User: An aspartate sits on a helical face of a HEPN domain-containing protein from Cyanophyceae, with an arginine and a tyrosine about a turn away. How does this nanobody meet that site?

Target: MTDDQKNLLEKARESLAAAELLFSHGYFSTAASRAYYAMFYIASAFVEGDGQSFSSHAAIISTFGRDFANRDRVPRHLHRYLLDAQTIRHQADYAPISNLSPELTRSLLQQAQEFIRPLARITPL

Starting nanobody: QVQLVETGGGLVQPGGSLRLSCTASGFTLSTGIITWYRQAPGKQRELVAVIMSGSDTTNYTDSVRGRFTISRDNTKNMVYLQMNSLKPEDTAVYYCNVYNNSSWGQGTQVTVSS

Backbone model:
């Protein structure tokens, strides 16, 4: 595991912890954004492990789907988790809305927790 | 453009059950975040249940948790809301939608009355 992968995993863990804290205080839009980044950093670590690097979120997400989920290198549903998260994060970050629903945000947080937990075992310290 | 059709509403007694169905034309429901909302007379439309696109991850508003179940059948391109232990407070028009879709179906009326 490269130093860049280790840094991405740490960013993922920190983002999830932040998302959980924000959710418990009712900051649902910000919690959703952090949950997205938790999953995104893990997907980035997998793409980095194949020796690829992209500046675009869309390129990383599509590469994760094509080269990992569709090839059964990770559970197939993880790509959809990331796609759902991207949709929700985009609205949370850019729309002038007062709040996301707690139900939708809770669902995304649960998906982020499932996303990180099995994959964190692949990258020991 | 996504077009949603809600069915399965009706009149039931308190404690009864109904299963609502959601179908869509021009959209594969398994790839969307699907929500059920309800609107009672004089009230704002409120979220009832959500099912995420990538799994069976579901969540519910507190007033229906444990009584309502959202589910998806990808072979039929359908989403369901199973409503058990119905109460008069559940009386509303129920709508399904895809997250971020601005078009609404006609909804289906659920009336819980003795």

Expert: The structures and all effects on binding are computed, from how a prediction model scores the interface, rather than measured. Numbering is sequential along each chain, with no antibody scheme.

The aspartate is the target's Asp84. The binder's Ser53 hydrogen-bonds to it, while Ile33 and Met52 pack against it. More of CDR2 lies along the target's helix from Glu103 to Gln111, and CDR3 covers the target's Thr87, Ile88 and Gln91.

User: What does G54Q do in CDR2?

Expert: Computed binding goes down sharply. The binder's Gly54 only grazes the target's Arg80, Tyr81 and Asp84, and with glutamine the model cannot place the nanobody confidently. The loop may need glycine's small size or backbone freedom. The starting sequence remains the working design.

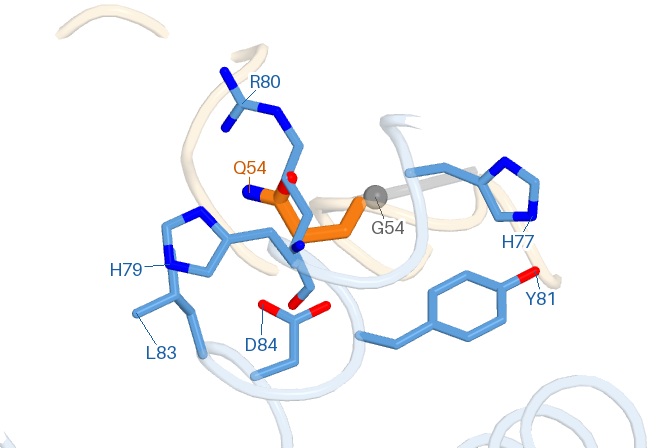
G54Q laid onto the earlier pose near the target's Arg80, Tyr81 and Asp84, with the old side chain gray, the new one orange and target residues blue. These views use one predicted model apiece and draw its polar contacts as dashes; the text goes by what most predictions agree on, which may be fewer bonds.

User: And V50S, at the base of that loop?

Expert: It is expected to be a much weaker binder and is discarded. The binder's Val50 rests on the target's Glu103 and Leu104, whereas the serine variant has no reliable pose. A small polar side chain probably covers that leucine poorly.

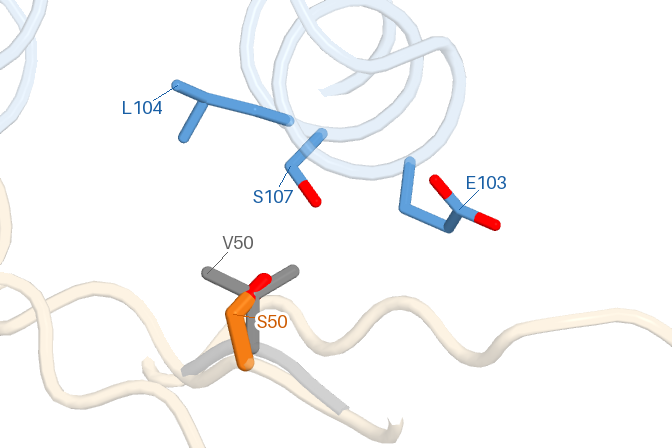
V50S overlaid on the earlier pose beside the target's Glu103 and Leu104.

User: How does N59E fare?

Expert: It is predicted to impair binding severely, so asparagine stays. The binder's Asn59 packs on the target's Glu103 and Arg106 and hydrogen-bonds to Ser107 and Gln110. Glutamate leaves the pose uncertain. It is longer, cannot donate hydrogen bonds and brings negative charge near Glu103, any of which could matter.

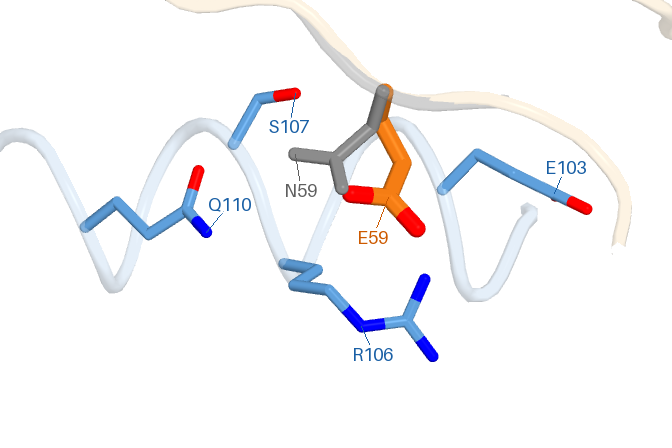
N59E on the earlier pose, with the target's Glu103, Arg106, Ser107 and Gln110.

User: What about T31D/Y99L, in CDR1 and CDR3?

Expert: Computed binding goes up, and this becomes the working design. The binder's Thr31 only brushes the target's Arg80, but Asp31 forms a salt bridge and a backbone hydrogen bond with it. The binder's Leu99 covers the same target residues as the tyrosine: Thr87, Ile88, Gln91 and Leu104.

Neighbours adjust too. The binder's Met52 trades the target's Leu104 for Ile88, and its Leu47 picks up Leu104. The charge pair is an appealing explanation, but neither edit can be credited separately.

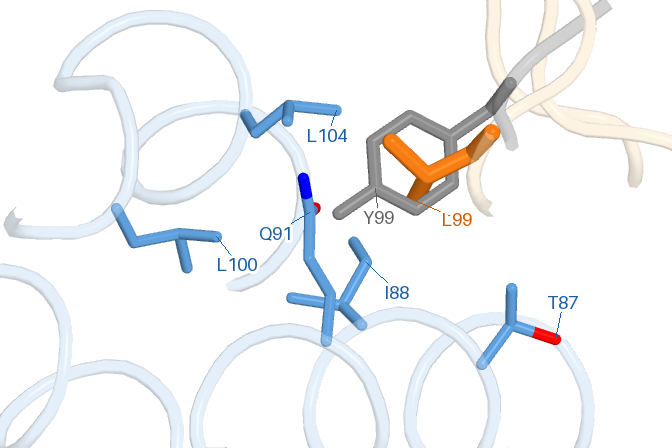
Y99L among the target's Thr87, Ile88, Gln91 and Leu104.

User: What happens with V50I?

Expert: It is inferior by the score, so valine stays. The binder's Ile50 still touches the target's Glu103 and Leu104, but framework Leu47 loses its hold on Leu104. Together with the serine result, this suggests a snug, valine-sized space.

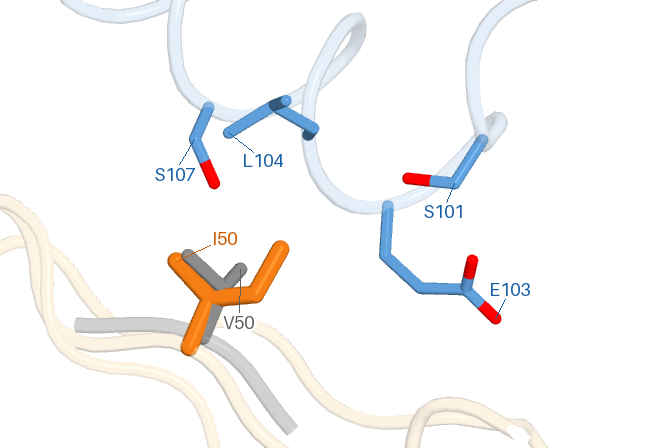
V50I beside the target's Glu103, Leu104 and Ser107.

User: And M52L, in the next round?

Expert: Computed binding drops steeply, and the edit is rejected. The binder's Met52 spans two target helices, touching Asp84 and Ile88 on one and Ser107 and Gln111 on the other. Leucine keeps only the latter pair. Methionine's longer, unbranched chain seems to supply the necessary reach.

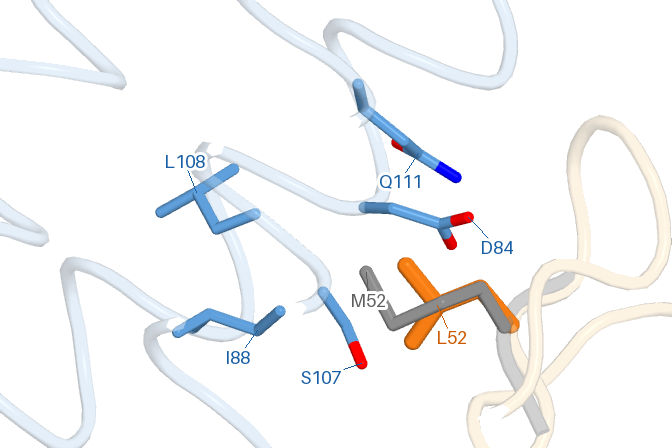
M52L with the target's Asp84, Ile88, Ser107 and Gln111.

User: How does M52L/N59S compare with the working design?

Expert: It is far inferior by the score and is set aside. The pose shifts, and both new side chains pack only on the target's Leu104. The hydrogen bonds of the binder's Asn59 disappear, and new links, including a salt bridge from its Arg65 to the target's Glu103, do not appear to compensate. Since M52L is damaging alone, serine's share is unclear.

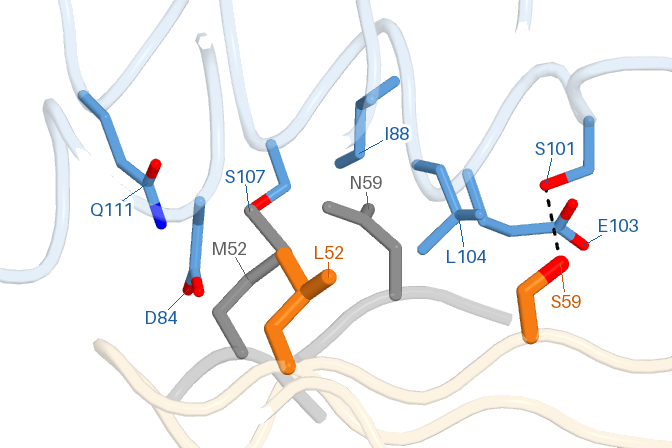
M52L/N59S near the target's Glu103, Leu104 and Ser107.

User: What comes of I33R/M52H?

Expert: The pair is predicted to impair binding heavily and is not kept. The binder's Ile33 in CDR1 lies against the target's Asp84, Thr87 and Ile88, sharing this patch with Met52. No dependable pose emerges after the edits. Polar replacements may suit the surface around Ile88 badly, though their effects cannot be separated.

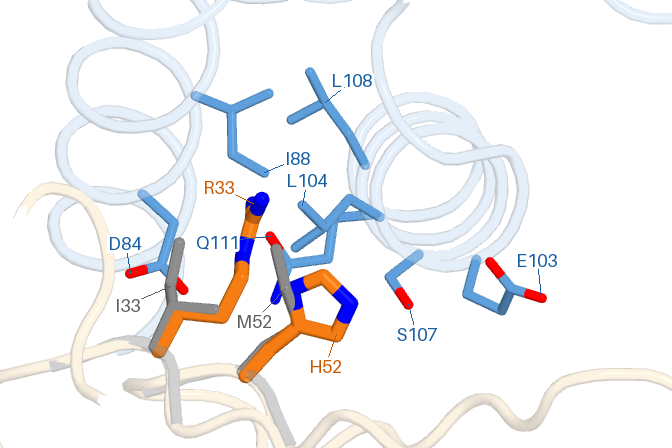
I33R/M52H superimposed on the earlier pose near the target's Asp84 and Ile88.

User: What about S53W?

Expert: A much weaker binder is expected, so serine stays. The binder's Ser53 touches the target's Arg80 and hydrogen-bonds to Asp84 through both side chain and backbone. Tryptophan yields no trustworthy pose, plausibly because it removes the hydroxyl and crowds a tight spot.

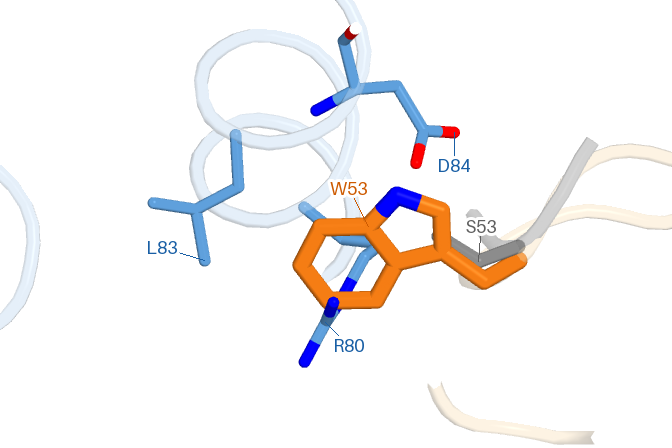
S53W on the earlier pose beside the target's Arg80, Leu83 and Asp84.

User: And S55G, two positions along?

Expert: This is predicted to improve binding, and it joins the working design. The binder's Ser55 packs on and hydrogen-bonds to the target's Tyr81, while glycine makes no steady contact. The binder's Thr57, however, regains packing on the target's Gln111. Glycine may let the loop settle better, but the contacts alone do not explain the gain.

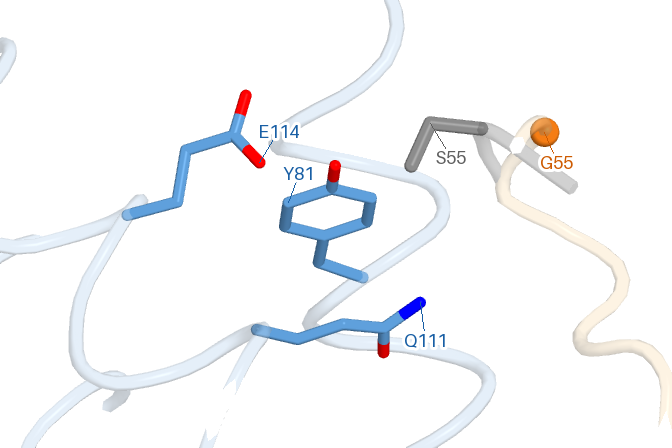
S55G with the target's Tyr81, Gln111 and Glu114.

User: What does M52R/S53T do?

Expert: Computed binding falls a long way, and both edits are dropped. The binder's helix-spanning Met52 becomes charged, and its Ser53, bonded to the target's Asp84, gains a methyl branch. The resulting pose is too uncertain to read, and either edit could be responsible.

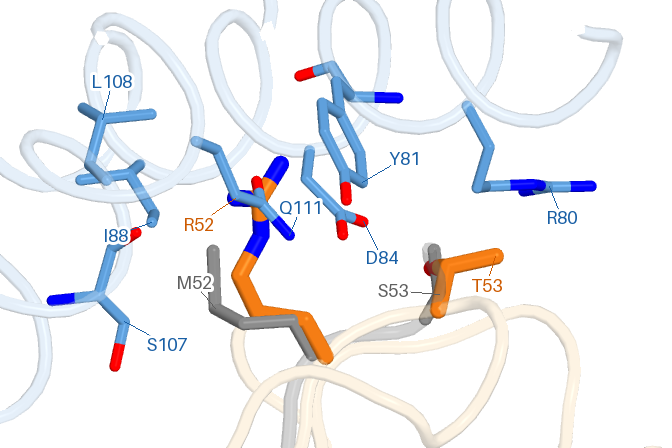
M52R/S53T laid onto the earlier pose near the target's Arg80, Asp84 and Ile88.

User: How about M52L/G54A?

Expert: It is expected to be a far weaker binder and goes no further. The binder's Leu52 again misses the target's Asp84 and Ile88. Its Ala54 keeps the backbone hydrogen bond that glycine makes to Asp84 in the working design, and adds packing on the target's Arg80 and Tyr81. M52L could account for the loss, so alanine's own effect is unknown.

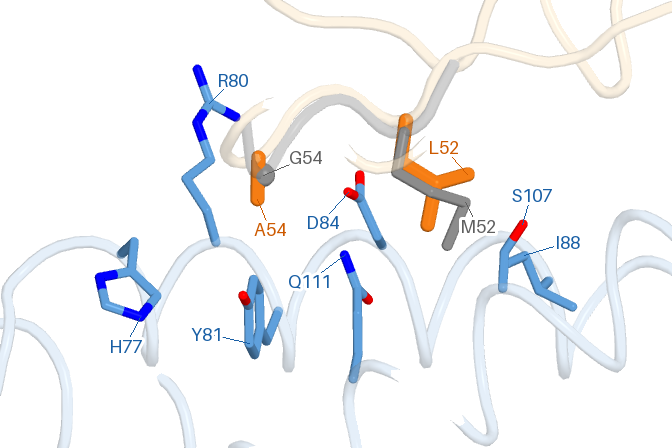
M52L/G54A with the target's Arg80, Tyr81, Asp84 and Gln111.

User: What if leucine and isoleucine trade places, in I33L/L99I?

Expert: The swap is markedly inferior by the score and is not adopted. The binder's Leu33 keeps isoleucine's contacts with the target's Asp84, Thr87 and Ile88. Its Ile99 retains the target's Gln91 and Leu104 but loses Thr87 and Ile88. Branch position seems to matter, with residue 99 the likelier but unproven cause.

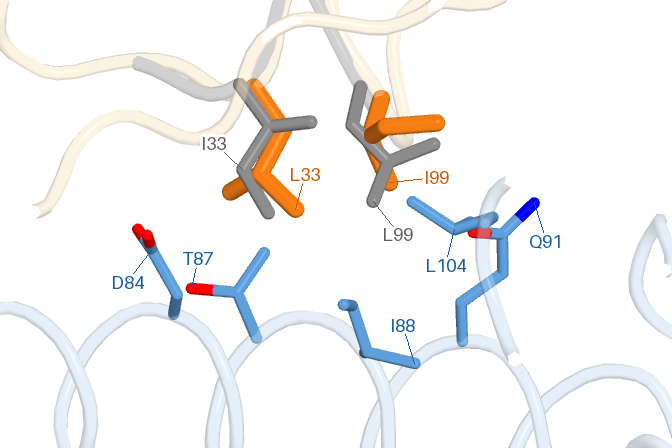
I33L/L99I against the target's Thr87, Ile88, Gln91 and Leu104.

User: And T58N in CDR2?

Expert: Computed binding is essentially unchanged, and the working design keeps threonine. Either side chain at the binder's position 58 merely skims the target's Ser107 and Gln110, so little seems to be at stake.

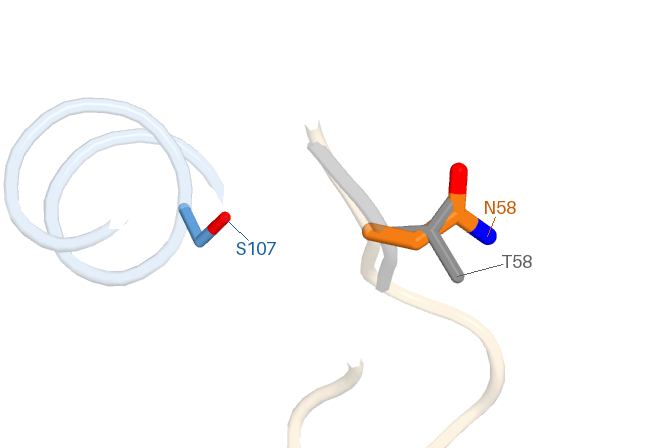
T58N near the target's Ser107.

User: What does this round's S53K give?

Expert: It is predicted to impair binding greatly and is discarded. Lysine could in principle pair with the target's Asp84, but the close hydrogen bonding of the binder's Ser53 gives way to an uncertain pose. As with tryptophan, the side chain is probably too large, and the target's Arg80 may also repel it.

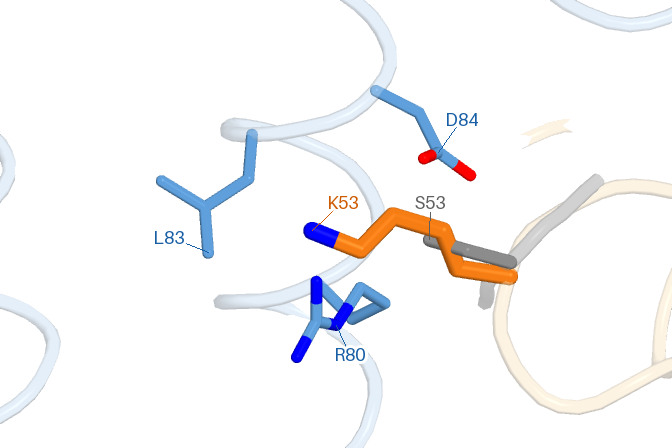
S53K overlaid on the earlier pose by the target's Arg80 and Asp84.

User: How does L29F in CDR1 turn out?

Expert: It is expected to be a stronger binder and becomes the working design. Neither side chain at the binder's position 29 steadily touches the target. Elsewhere, the binder's Asp56 gains packing and a hydrogen bond with the target's Tyr81, while its Thr61 loses a hydrogen bond to the target's Glu103. Any benefit is presumably indirect, perhaps through the way the loops are supported.

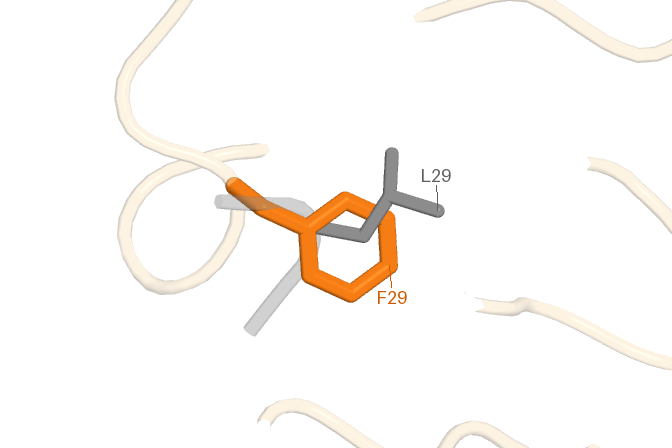
L29F, with no target residue close enough to draw.

User: And T57K/L99N?

Expert: Computed binding goes down substantially, so neither edit is kept. The binder's Thr57 packs on the target's Ser107 and Gln111 and hydrogen-bonds to the latter. Lysine exchanges all that for a salt bridge with the target's Glu114. The binder's Asn99 keeps only the target's Thr87 from leucine's patch.

The binder also loses its Asp31 salt bridge and Val50 packing. The new contacts appear not to offset these losses, and the blame cannot be divided between the edits.

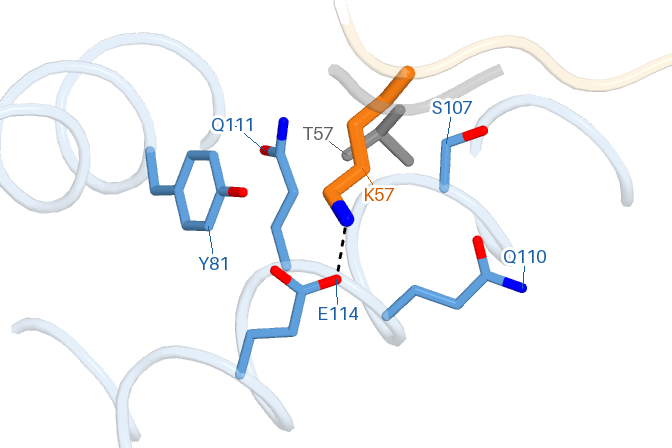
T57K near the target's Ser107, Gln111 and Glu114.

User: Which design is best overall?

Expert: The one carrying L29F/T31D/S55G/Y99L. It is far superior to the start by the score, and its interface is predicted with confidence.

Final nanobody: QVQLVETGGGLVQPGGSLRLSCTASGFTFSDGIITWYRQAPGKQRELVAVIMSGGDTTNYTDSVRGRFTISRDNTKNMVYLQMNSLKPEDTAVYYCNVLNNSSWGQGTQVTVSS

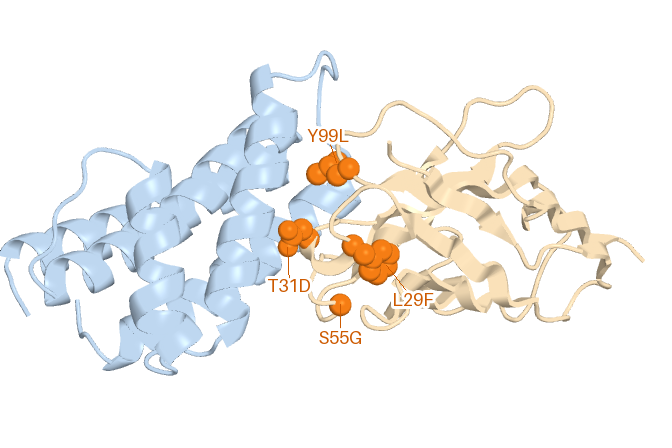
The final complex, with the target pale blue, the binder pale orange and side chains that differ from the start as orange spheres.

User: So what does this target want from a binder?

Expert: The predictions favor close-fitting side chains across two helices. At the binder's position 52, that means methionine, which reaches from the target's Asp84 and Ile88 to Ser107 and Gln111. Around it, the binder's Ile33, Val50 and Leu99 cover the patch formed by the target's Ile88 and Leu104.

The favored polar contacts are short. The binder's Ser53 hydrogen-bonds to the target's Asp84 and Arg80, its Thr57 to Gln111, and its Asn59 to Ser107 and Gln110. The binder's Asp31 complements the target's Arg80, although its benefit is seen only together with Leu99. Glycines at binder positions 54 and 55 and phenylalanine at 29 are also favored, probably for shaping the loops.

On the binder, the predictions argue against large side chains at 53 or 54, glutamate at 59, serine or isoleucine at 50, and leucine at 52. They also warn against giving up packing for a possible charge pair, and show that even swaps between similar hydrophobic residues can be costly here.